Engineer: The target is an LTXXQ motif family protein from Alphaproteobacteria, possibly just one domain of it, and the binder is an antibody Fv.

Target sequence: MTRSPERQALLFRMEEARRQTQRQLDMIDRQITAKMTALVPSLGRRRSGYRRGKPPAPEAFLARYRSSLAAITAERQPEIDALARKLTRQEAAIAAFQARPEFNASARGPERECRHHRRERSAP

Starting design: VH: QVQLLESGGGLVQPGGSLRLSCAASGFDFSSYDMSWVRQAPGKGLEWVSGIEKGSGSTYYADSVKGRFTISRDNSKNTLYLQMNSLRAEDTAVYYCARIYSYKVLGYAIDYWGQGTLVTVSS VL: QSVLTQPPSASGTPGQRVTISCSGSSSNIDFYGASWYQQLPGTAPKLLIYKGDTRASGVPDRFSGSKSGTSASLAISGLQSEDEADYYCSAKDFFTRLWVFGGGTKLTVL

This is the structural model for those sequences.
């Protein structure tokens, strides 16, 4: 009879698919973070004469960190880009689905063919 | 459709307290870092505070540290800002902000609420 | 309480290209890139650009971002009257994990 519960169930599945894409991006971010965390001790050392236990100049450490992050990210960039595009499409599809009159209105059925209005008959 | 709806603003005297709320809908709230950003009348945007997804780690601008407390309730999809020891310079519109937070995709505030006005005046 | 540095104003005529600069540091703009926001009068800000050069969904391609070292730029080509707004850059700091905004640029379309 009413399509509202079925349309809400479809919306829920669309949102679940979007959340799965988001989790895949989260996983890649965690993997890159783990690789960077493992590199931190080696990024803190300077080759020439730097004593162990003494921090490097902040700019030098940051430059090495950024360079390593860029290289590791570049290896995963095609996968990241594909997932980001997929997420954008999923968000757009959800927004379009929620904007349709059928989703927002409750007065469906024969009255639409012969009538007339959204009043009352919009009952859920 | 992502919605962020702030509430709890109003008029308060210096030294007073307010608690702001931000009701979130249309997305998986627990999957996003959240922030408060404020704008004094006729002035620019100032980041106030942030809270991470997962760990719940919190961060504060120096101007509010020790006076403001950000928190979230993932079961209610709600972000909070407890503001204590309010000063005239805290007068602003306060925006709830969703942060897209990935090292490989960058960092951005991808959705903003409409804002709630806080006026601190004697 | 560092802030990013923007010019307080910019102007152009319809059809022109305008550029708004944003200066930061090695730990913020140089590291994560800037994000850019448009604020039309009486409205909440809207995301235009993130990661320095990536356009947000639904943003016209006449808006573009770039960065060079610790500086970022927002360019608006084919300037239109509806582009008259305040523009803010923002970035996250690697060390402090705090966000900072620029002071904003009021763009006037002549």
């Amino acid at each position: 009879m009413t399509r509202s519960p079925e349309r809400q169930a479809l919306l829920f599945r669309m949102e679940e698919a979007r959340r799965q894409t988001q989790r895949q991006l989260d996983m890649i971010d965690r993997q890159i973070t783990a690789k960077m965390t493992a590199l931190v001790p080696s990024l803190g050392r300077r080759r020439s004469g730097y004593r162990r236990g003494k921090p490097p100049a902040p700019e030098a450490f940051l430059a090495r960190y950024r360079s390593s992050l860029a290289a590791i990210t570049a290896e995963r960039q095609p996968e990241i880009d594909a997932l980001a595009r997929k997420l954008t499409r999923q968000e757009a599809a959800i927004a379009a689905f929620q904007a349709r009159p059928e989703f927002n209105a409750s007065a469906r059925g024969p009255e639409r063919e012969c009538r007339h209005h959204r009043r009352e008959r919009s009952a859920p | 459709q992502v919605q962020l709806l702030e509430s709890g603003g109003g008029l308060v005297q210096p030294g007073g307290s307010l608690r702001l709320s931000c009701a979130a809908s249309g997305f998986d709230f627990s999957s996003y870092d959240m922030s408060w950003v404020r704008q004094a009348p006729g002035k620019g945007l100032e980041w106030v505070s942030g809270i991470e997804k997962g760990s719940g780690s919190t961060y504060y601008a120096d101007s509010v540290k020790g006076r403001f407390t950000i928190s979230r309730d993932n079961s209610k999809n709600t972000l909070y800002l407890q503001m204590n020891s309010l000063r005239a310079e805290d007068t602003a519109v306060y925006y709830c902000a969703r942060i897209y937070s990935y090292k490989v995709l960058g960092y951005a505030i991808d959705y903003w609420g409409q804002g709630t006005l806080v006026t601190v005046s004697s | 309480q560092s802030v990013l540095t923007q010019p307080p104003s910019a102007s152009g005529t319809p059809g022109q290209r305008v550029t708004i600069s944003c200066s930061g540091s090695s730990s913020n703009i140089d590291f994560y890139g800037a994000s850019w926001y448009q604020q039309l009068p009486g409205t909440a800000p809207k995301l235009l650009i993130y990661k320095g050069d990536t356009r947000a969904s639904g943003v016209p391609d006449r808006f573009s971002g770039s960065k060079s070292g610790t500086s970022a730029s927002l360019a608006i080509s084919g300037l239109q009257s509806e582009d008259e707004a305040d523009y803010y850059c923002s970035a996250k700091d690697f060390f402090t994990r705090l966000w900072v905004f620029g002071g904003g640029t009021k763009l006037t379309v002549l």

How does the design sit?

Analyst: Every structure and binding effect here is computed, not measured. H: and L: mark the antibody's heavy and light chains, each numbered sequentially, and unprefixed residues belong to the target.

The Fv lies against target helices. In CDR-H3, H:Tyr102 hydrogen-bonds to Gln22 and Asp26, and the backbone of H:Lys103 to Asp29. H:Val104 rests on Ile32, Thr73 and Ile80, and H:Leu105 on Leu25. L:Phe31, L:Phe94 and L:Phe95 together cover Phe61, Leu62 and Tyr65, while L:Asp30 forms a salt bridge with Arg66.

Engineer: What is your best estimate of the effect of H:Tyr32→Val/L:Asp30→Tyr on binding?

Analyst: It weakens binding, by this estimate. H:Tyr32 only grazes Arg18 and Gln22, but L:Asp30 supplies the charge that pairs with Arg66, which tyrosine lacks. That may be the cost, though the candidate has no reliable pose from which to read new contacts. The starting design remains the current lead.

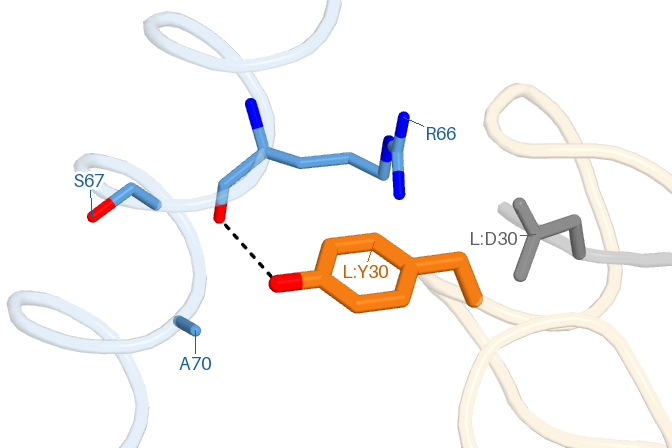
L:Asp30→Tyr beside Arg66, Ser67 and Ala70, with the old side chain in gray, the new one in orange and target residues in blue. The close-ups each come from a single predicted structure, whose polar contacts are dashed; the discussion ignores those that don't recur across predictions.

Engineer: Is H:Glu52→Lys/H:Lys103→Ile a stronger binder?

Analyst: Yes, it is predicted to be much stronger. H:Ile103 keeps the backbone hydrogen bond to Asp29 and adds packing against Ile32, Met36 and Leu69, although H:Tyr102 stops packing on Gln22. A branched hydrocarbon plausibly suits that nonpolar patch better than a charged lysine. H:52, in CDR-H2, makes no lasting contact either way, so its share is unknown. Both replacements carry forward in the current lead.

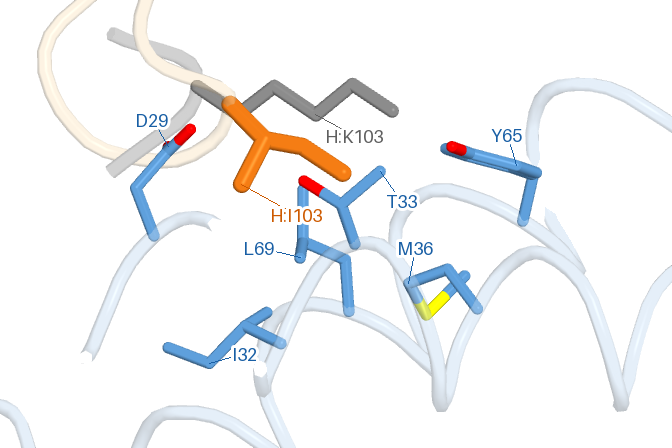
H:Lys103→Ile with Asp29, Ile32, Met36 and Leu69.

Engineer: Relative to the current lead, is H:Tyr102→Ser/H:Val104→Asn tighter or looser?

Analyst: Far looser, in the model. H:Ser102 bonds to Asp29 but gives up the tyrosine's bonds to Gln22 and Asp26. H:Asn104 trades packing on Thr73 and Ile80 for a hydrogen bond to Thr73. The pose moves, and H:Leu105 comes away from Leu25 and Ile80. The new polar contacts seem a poor exchange for the lost packing.

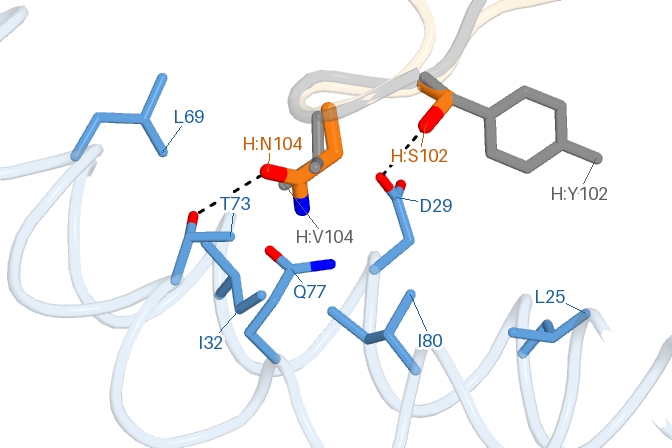
H:Tyr102→Ser/H:Val104→Asn with Leu25, Asp29, Thr73 and Ile80.

Engineer: Predict the outcome of H:Tyr102→His/L:Arg97→Lys on complex formation.

Analyst: Complex formation is predicted to be favoured. In place of the tyrosine's bonds to Gln22 and Asp26, H:His102 bonds to the backbone of Leu25 and lies against Leu25 and Asp29. The smaller polar ring may fit closer to the helix. H:Ile103 also gains Asp29 and Thr33, and L:Asp30 adds a backbone hydrogen bond with Arg66. L:97, in CDR-L3, has no consistent contact as either residue. This pair joins the current lead.

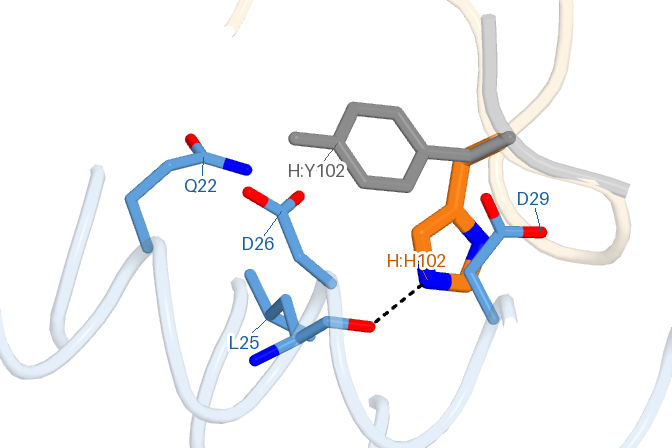
H:Tyr102→His with Gln22, Leu25, Asp26 and Asp29.

Engineer: With H:Ser31→His/H:Ser101→Arg, is binding tightened or loosened?

Analyst: Greatly loosened, by the look of the prediction. The serines contribute little direct contact, whereas H:His31 bonds to Asp26 and H:Arg101 forms a salt bridge with Asp29. L:Asp30 also gains a salt bridge with Arg66. However, H:His102 loses its Leu25 bond and its packing on Asp29, and H:Ile103 loses Thr33. The newcomers may displace more valuable contacts.

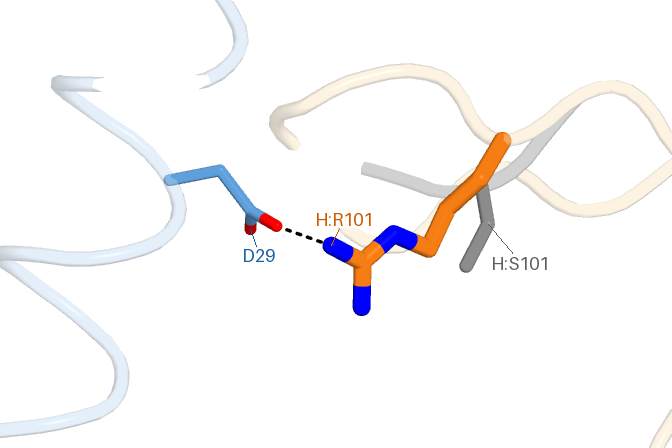
H:Ser101→Arg with Asp29.

Engineer: Does H:Tyr100→Arg/H:Val104→Ile strengthen, weaken or preserve binding?

Analyst: Strengthens it, by this estimate. H:Val104 contacts Thr73 and Ile80, while isoleucine, one carbon larger, reaches Leu25, Ile28 and Ile80, probably filling the nonpolar space between helices better. H:Tyr100 only brushes Gln22, and the arginine finds no steady partner. As the pose adjusts, H:His102 adds a bond to Asp26, H:Leu105 swaps Ile80 and Ala84 for Leu87, and L:Asp30 makes the Arg66 salt bridge. The current lead takes both replacements.

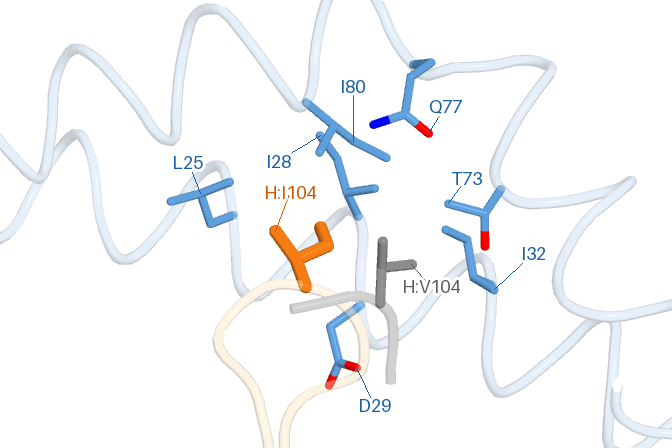
H:Val104→Ile with Leu25, Ile28, Thr73 and Ile80.

Engineer: Does H:Gly54→Asp/H:Ile104→Val make a stronger binder?

Analyst: No, it is predicted to be weaker. Valine keeps Ile80 but loses Leu25 and Ile28, which suggests that the extra carbon matters. H:54 stays clear of the target as glycine or aspartate, though an indirect effect remains possible.

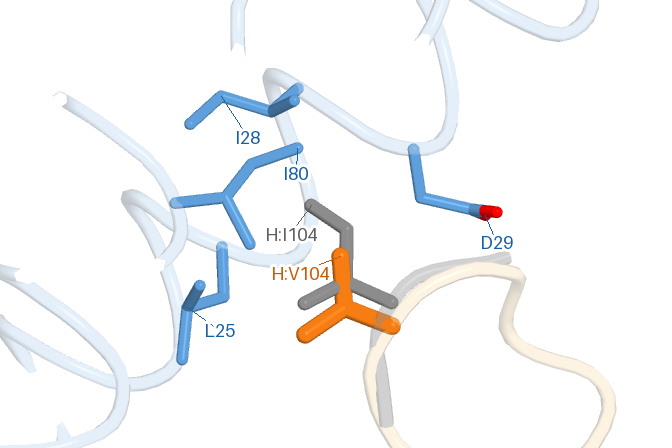
H:Ile104→Val with Leu25, Ile28 and Ile80.

Engineer: Is H:His102→Phe/L:Phe95→Tyr tighter or looser than the current lead?

Analyst: Much looser, as modelled. H:Phe102 lies against Gln22, Asp26 and Asp29, but its ring cannot make histidine's hydrogen bonds. L:Tyr95 keeps Leu62 and loses Pro58. The Fv also shifts, separating H:Ile103 from Ile32, H:Ile104 from Leu25 and H:Leu105 from Leu87.

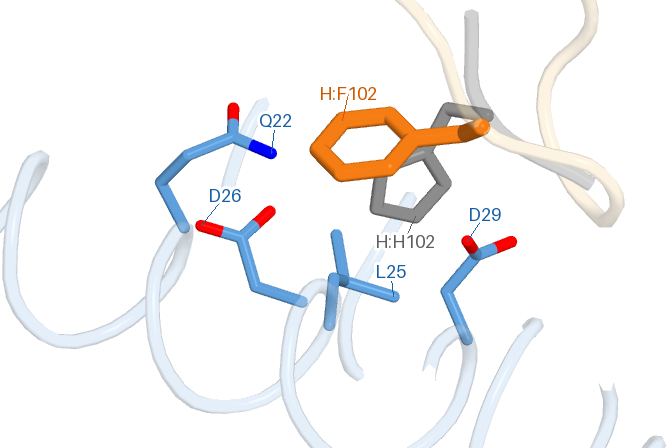
H:His102→Phe with Gln22, Leu25, Asp26 and Asp29.

Engineer: What does H:Ile104→Val/L:Phe94→Leu do to complex formation?

Analyst: It is predicted to disfavour it strongly. Valine again retains only Ile80. L:Phe94 spans Phe61, Leu62 and Tyr65, whereas leucine merely skims Leu62. In the altered pose, L:Phe95 loses Pro58 and L:Asp30 its backbone bond with Arg66. The drop exceeds that of the previous valine candidate, hinting that the aromatic ring is important.

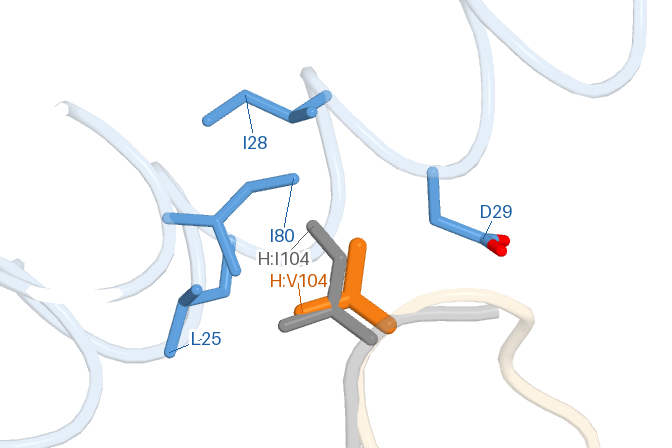
H:Ile104→Val with Leu25, Ile28, Asp29 and Ile80.

Engineer: Does H:His102→Ile/H:Leu105→Lys tighten or loosen binding?

Analyst: It loosens it sharply, going by the model. H:Ile102 packs only on Asp29, with neither hydrogen bond. H:Lys105 gives up Leu25 and Leu87 and hardly reaches Ala84, as might be expected of a charge facing leucines. The pose changes, and H:Ile104 leaves Leu25 and Ile28.

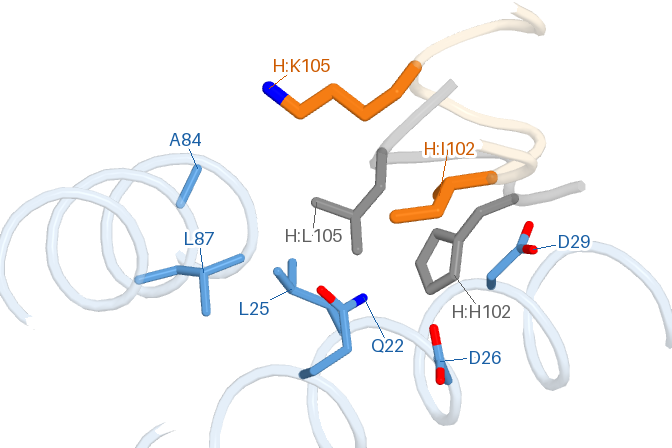
H:His102→Ile/H:Leu105→Lys with Leu25, Asp26, Asp29, Ala84 and Leu87.

Engineer: What is your estimate for H:His102→Phe/L:Lys97→Gly?

Analyst: Binding weakens considerably, by this estimate. H:Phe102 rests on Asp26 and Asp29 without hydrogen bonds, and the pose shifts with the same losses at Ile32, Leu25 and Leu87 as before. L:97 still has no stable target contact. The repeated pattern points to phenylalanine, although glycine could also make CDR-L3 more flexible.

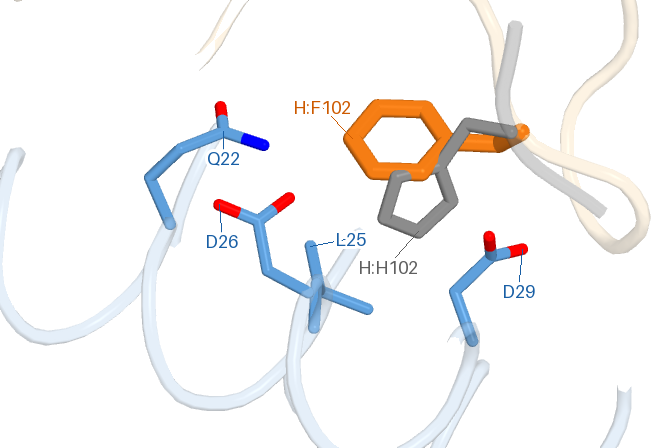
H:His102→Phe with Gln22, Leu25, Asp26 and Asp29.

Engineer: Is H:His102→Leu/H:Leu105→Ser a stronger binder?

Analyst: No, it is expected to be far weaker. H:Leu102 touches Asp26 and Asp29 but lacks histidine's bonds. H:Ser105 abandons Leu25 and Leu87 to hydrogen-bond with Asp29. In the shifted pose, H:Ile104 also turns to Asp29, leaving Leu25 and Ile28. Extra bonds to this aspartate apparently cannot make up for those losses.

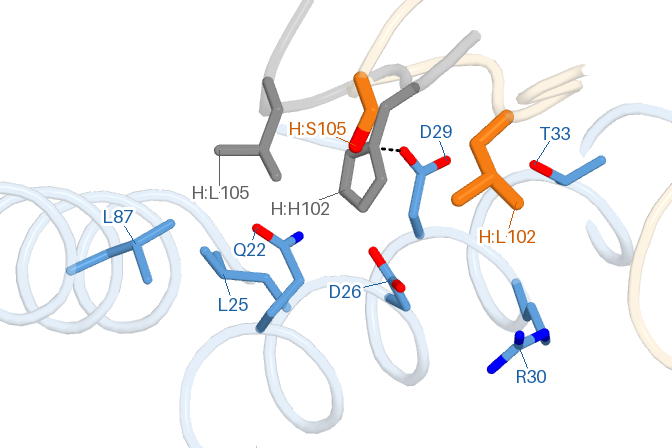
H:His102→Leu/H:Leu105→Ser with Leu25, Asp26, Asp29 and Leu87.

Engineer: Against the current lead, is L:Ser57→His/L:Phe95→Ser tighter or looser?

Analyst: Looser, the prediction says. L:Phe95 covers Pro58 and Leu62, and the small, polar serine holds neither. In CDR-L2, L:57 goes from no regular contact to a glancing one with Glu91 and Ala95, which is probably little compensation.

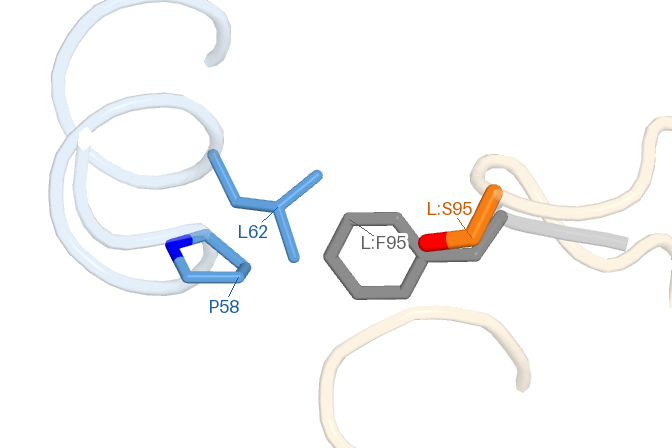
L:Phe95→Ser with Pro58 and Leu62.

Engineer: Predict how L:Ser26→Arg/L:Ser27→Tyr affects complex formation.

Analyst: It is predicted to leave it about the same. Both CDR-L1 serines just graze Leu62. L:Arg26 adds a salt bridge with Glu59, and L:Tyr27 packs on Glu59 and Leu62, while L:Phe95 exchanges Leu62 for Phe61. The contacts don't show why these additions bring no net gain. The current lead stays as it is.

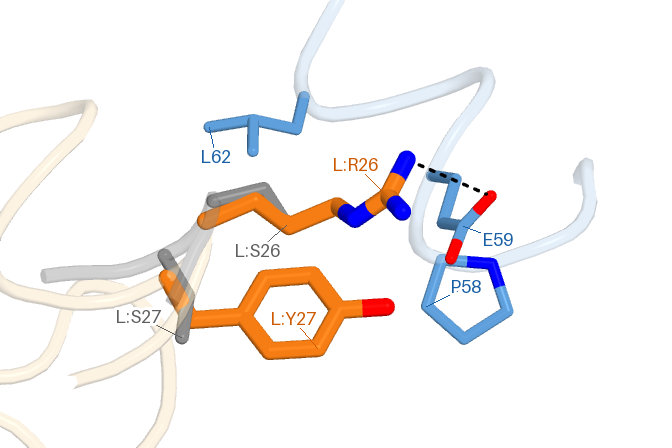
L:Ser26→Arg/L:Ser27→Tyr with Pro58, Glu59 and Leu62.

Engineer: With H:Ile104→Val/H:Leu105→Thr, is binding tightened or loosened?

Analyst: Loosened a great deal, it appears from the model. Valine touches Leu25, Asp29 and Ile80 here but misses Ile28. Threonine, shorter and more polar than leucine, loses Leu25 and Leu87 and only brushes Gln22. Shrinking both neighbours probably leaves the nonpolar surface poorly covered.

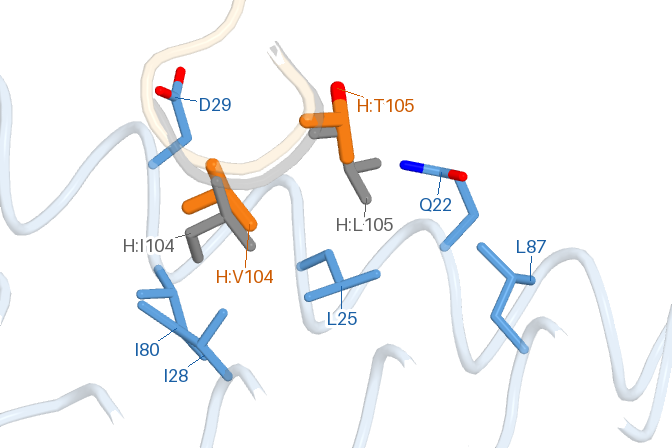
H:Ile104→Val/H:Leu105→Thr with Leu25, Ile28, Ile80 and Leu87.

Engineer: Would you estimate that L:Phe31→Leu/L:Phe94→Met strengthens, weakens or preserves binding?

Analyst: Weakens it, by this estimate. L:Leu31 keeps Tyr65 and Arg66, and L:Met94 keeps Phe61 and Tyr65, but both lose Leu62 and the pose moves. Both remain hydrophobic, so the breadth of the rings may be what they lack.

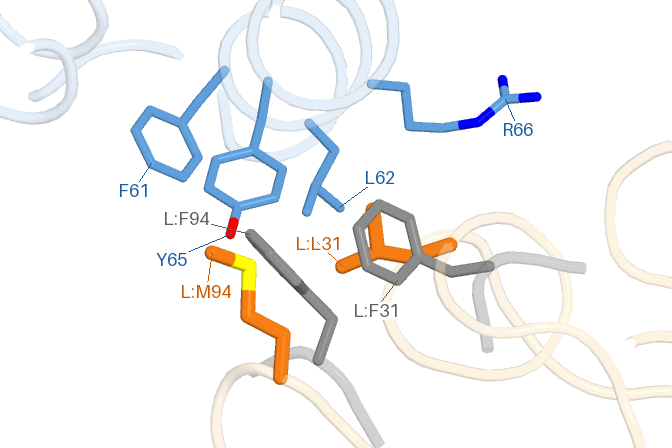
L:Phe31→Leu/L:Phe94→Met with Phe61, Leu62, Tyr65 and Arg66.

Engineer: Which design comes out best overall?

Analyst: The one carrying H:Glu52→Lys/H:Tyr100→Arg/H:Tyr102→His/H:Lys103→Ile/H:Val104→Ile/L:Arg97→Lys. It is predicted to bind far better than the starting design, and its interface is modelled with confidence.

Final design: VH: QVQLLESGGGLVQPGGSLRLSCAASGFDFSSYDMSWVRQAPGKGLEWVSGIKKGSGSTYYADSVKGRFTISRDNSKNTLYLQMNSLRAEDTAVYYCARIRSHIILGYAIDYWGQGTLVTVSS VL: QSVLTQPPSASGTPGQRVTISCSGSSSNIDFYGASWYQQLPGTAPKLLIYKGDTRASGVPDRFSGSKSGTSASLAISGLQSEDEADYYCSAKDFFTKLWVFGGGTKLTVL

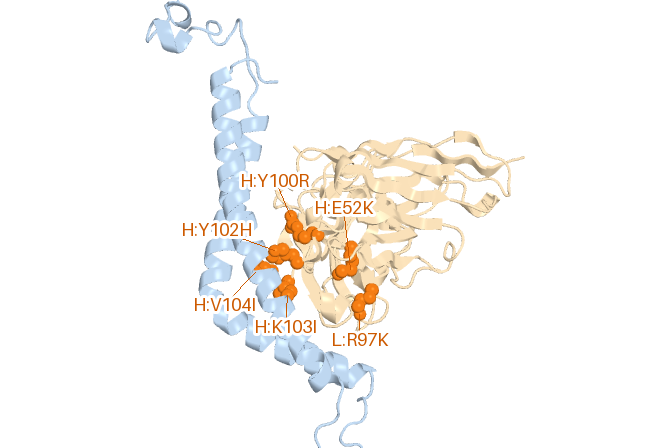
The whole final complex, with the target in pale blue, the binder in pale orange and side chains that differ from the start as orange spheres.

Engineer: So what does this target want from a binder?

Analyst: Replacements come in pairs here, so individual credit is inferred. In CDR-H3, the predictions favour a compact polar ring followed by three aliphatic side chains. H:His102 bonds to Asp26 and the Leu25 backbone. H:Ile103 packs on Ile32 and Leu69 while its backbone holds Asp29. H:Ile104 fits against Leu25, Ile28 and Ile80, and H:Leu105 against Leu25 and Leu87.

On the light chain, they favour phenylalanines at L:31, L:94 and L:95 over the patch formed by Pro58, Phe61, Leu62 and Tyr65, with L:Asp30 paired to Arg66.

They disfavour purely nonpolar side chains or serine at H:102, smaller or polar ones at H:104 and H:105, and loss of the light-chain rings. Added salt bridges to Asp29 or Glu59 bring no predicted gain in these candidates, so a new polar contact is best judged by the packing it might disturb.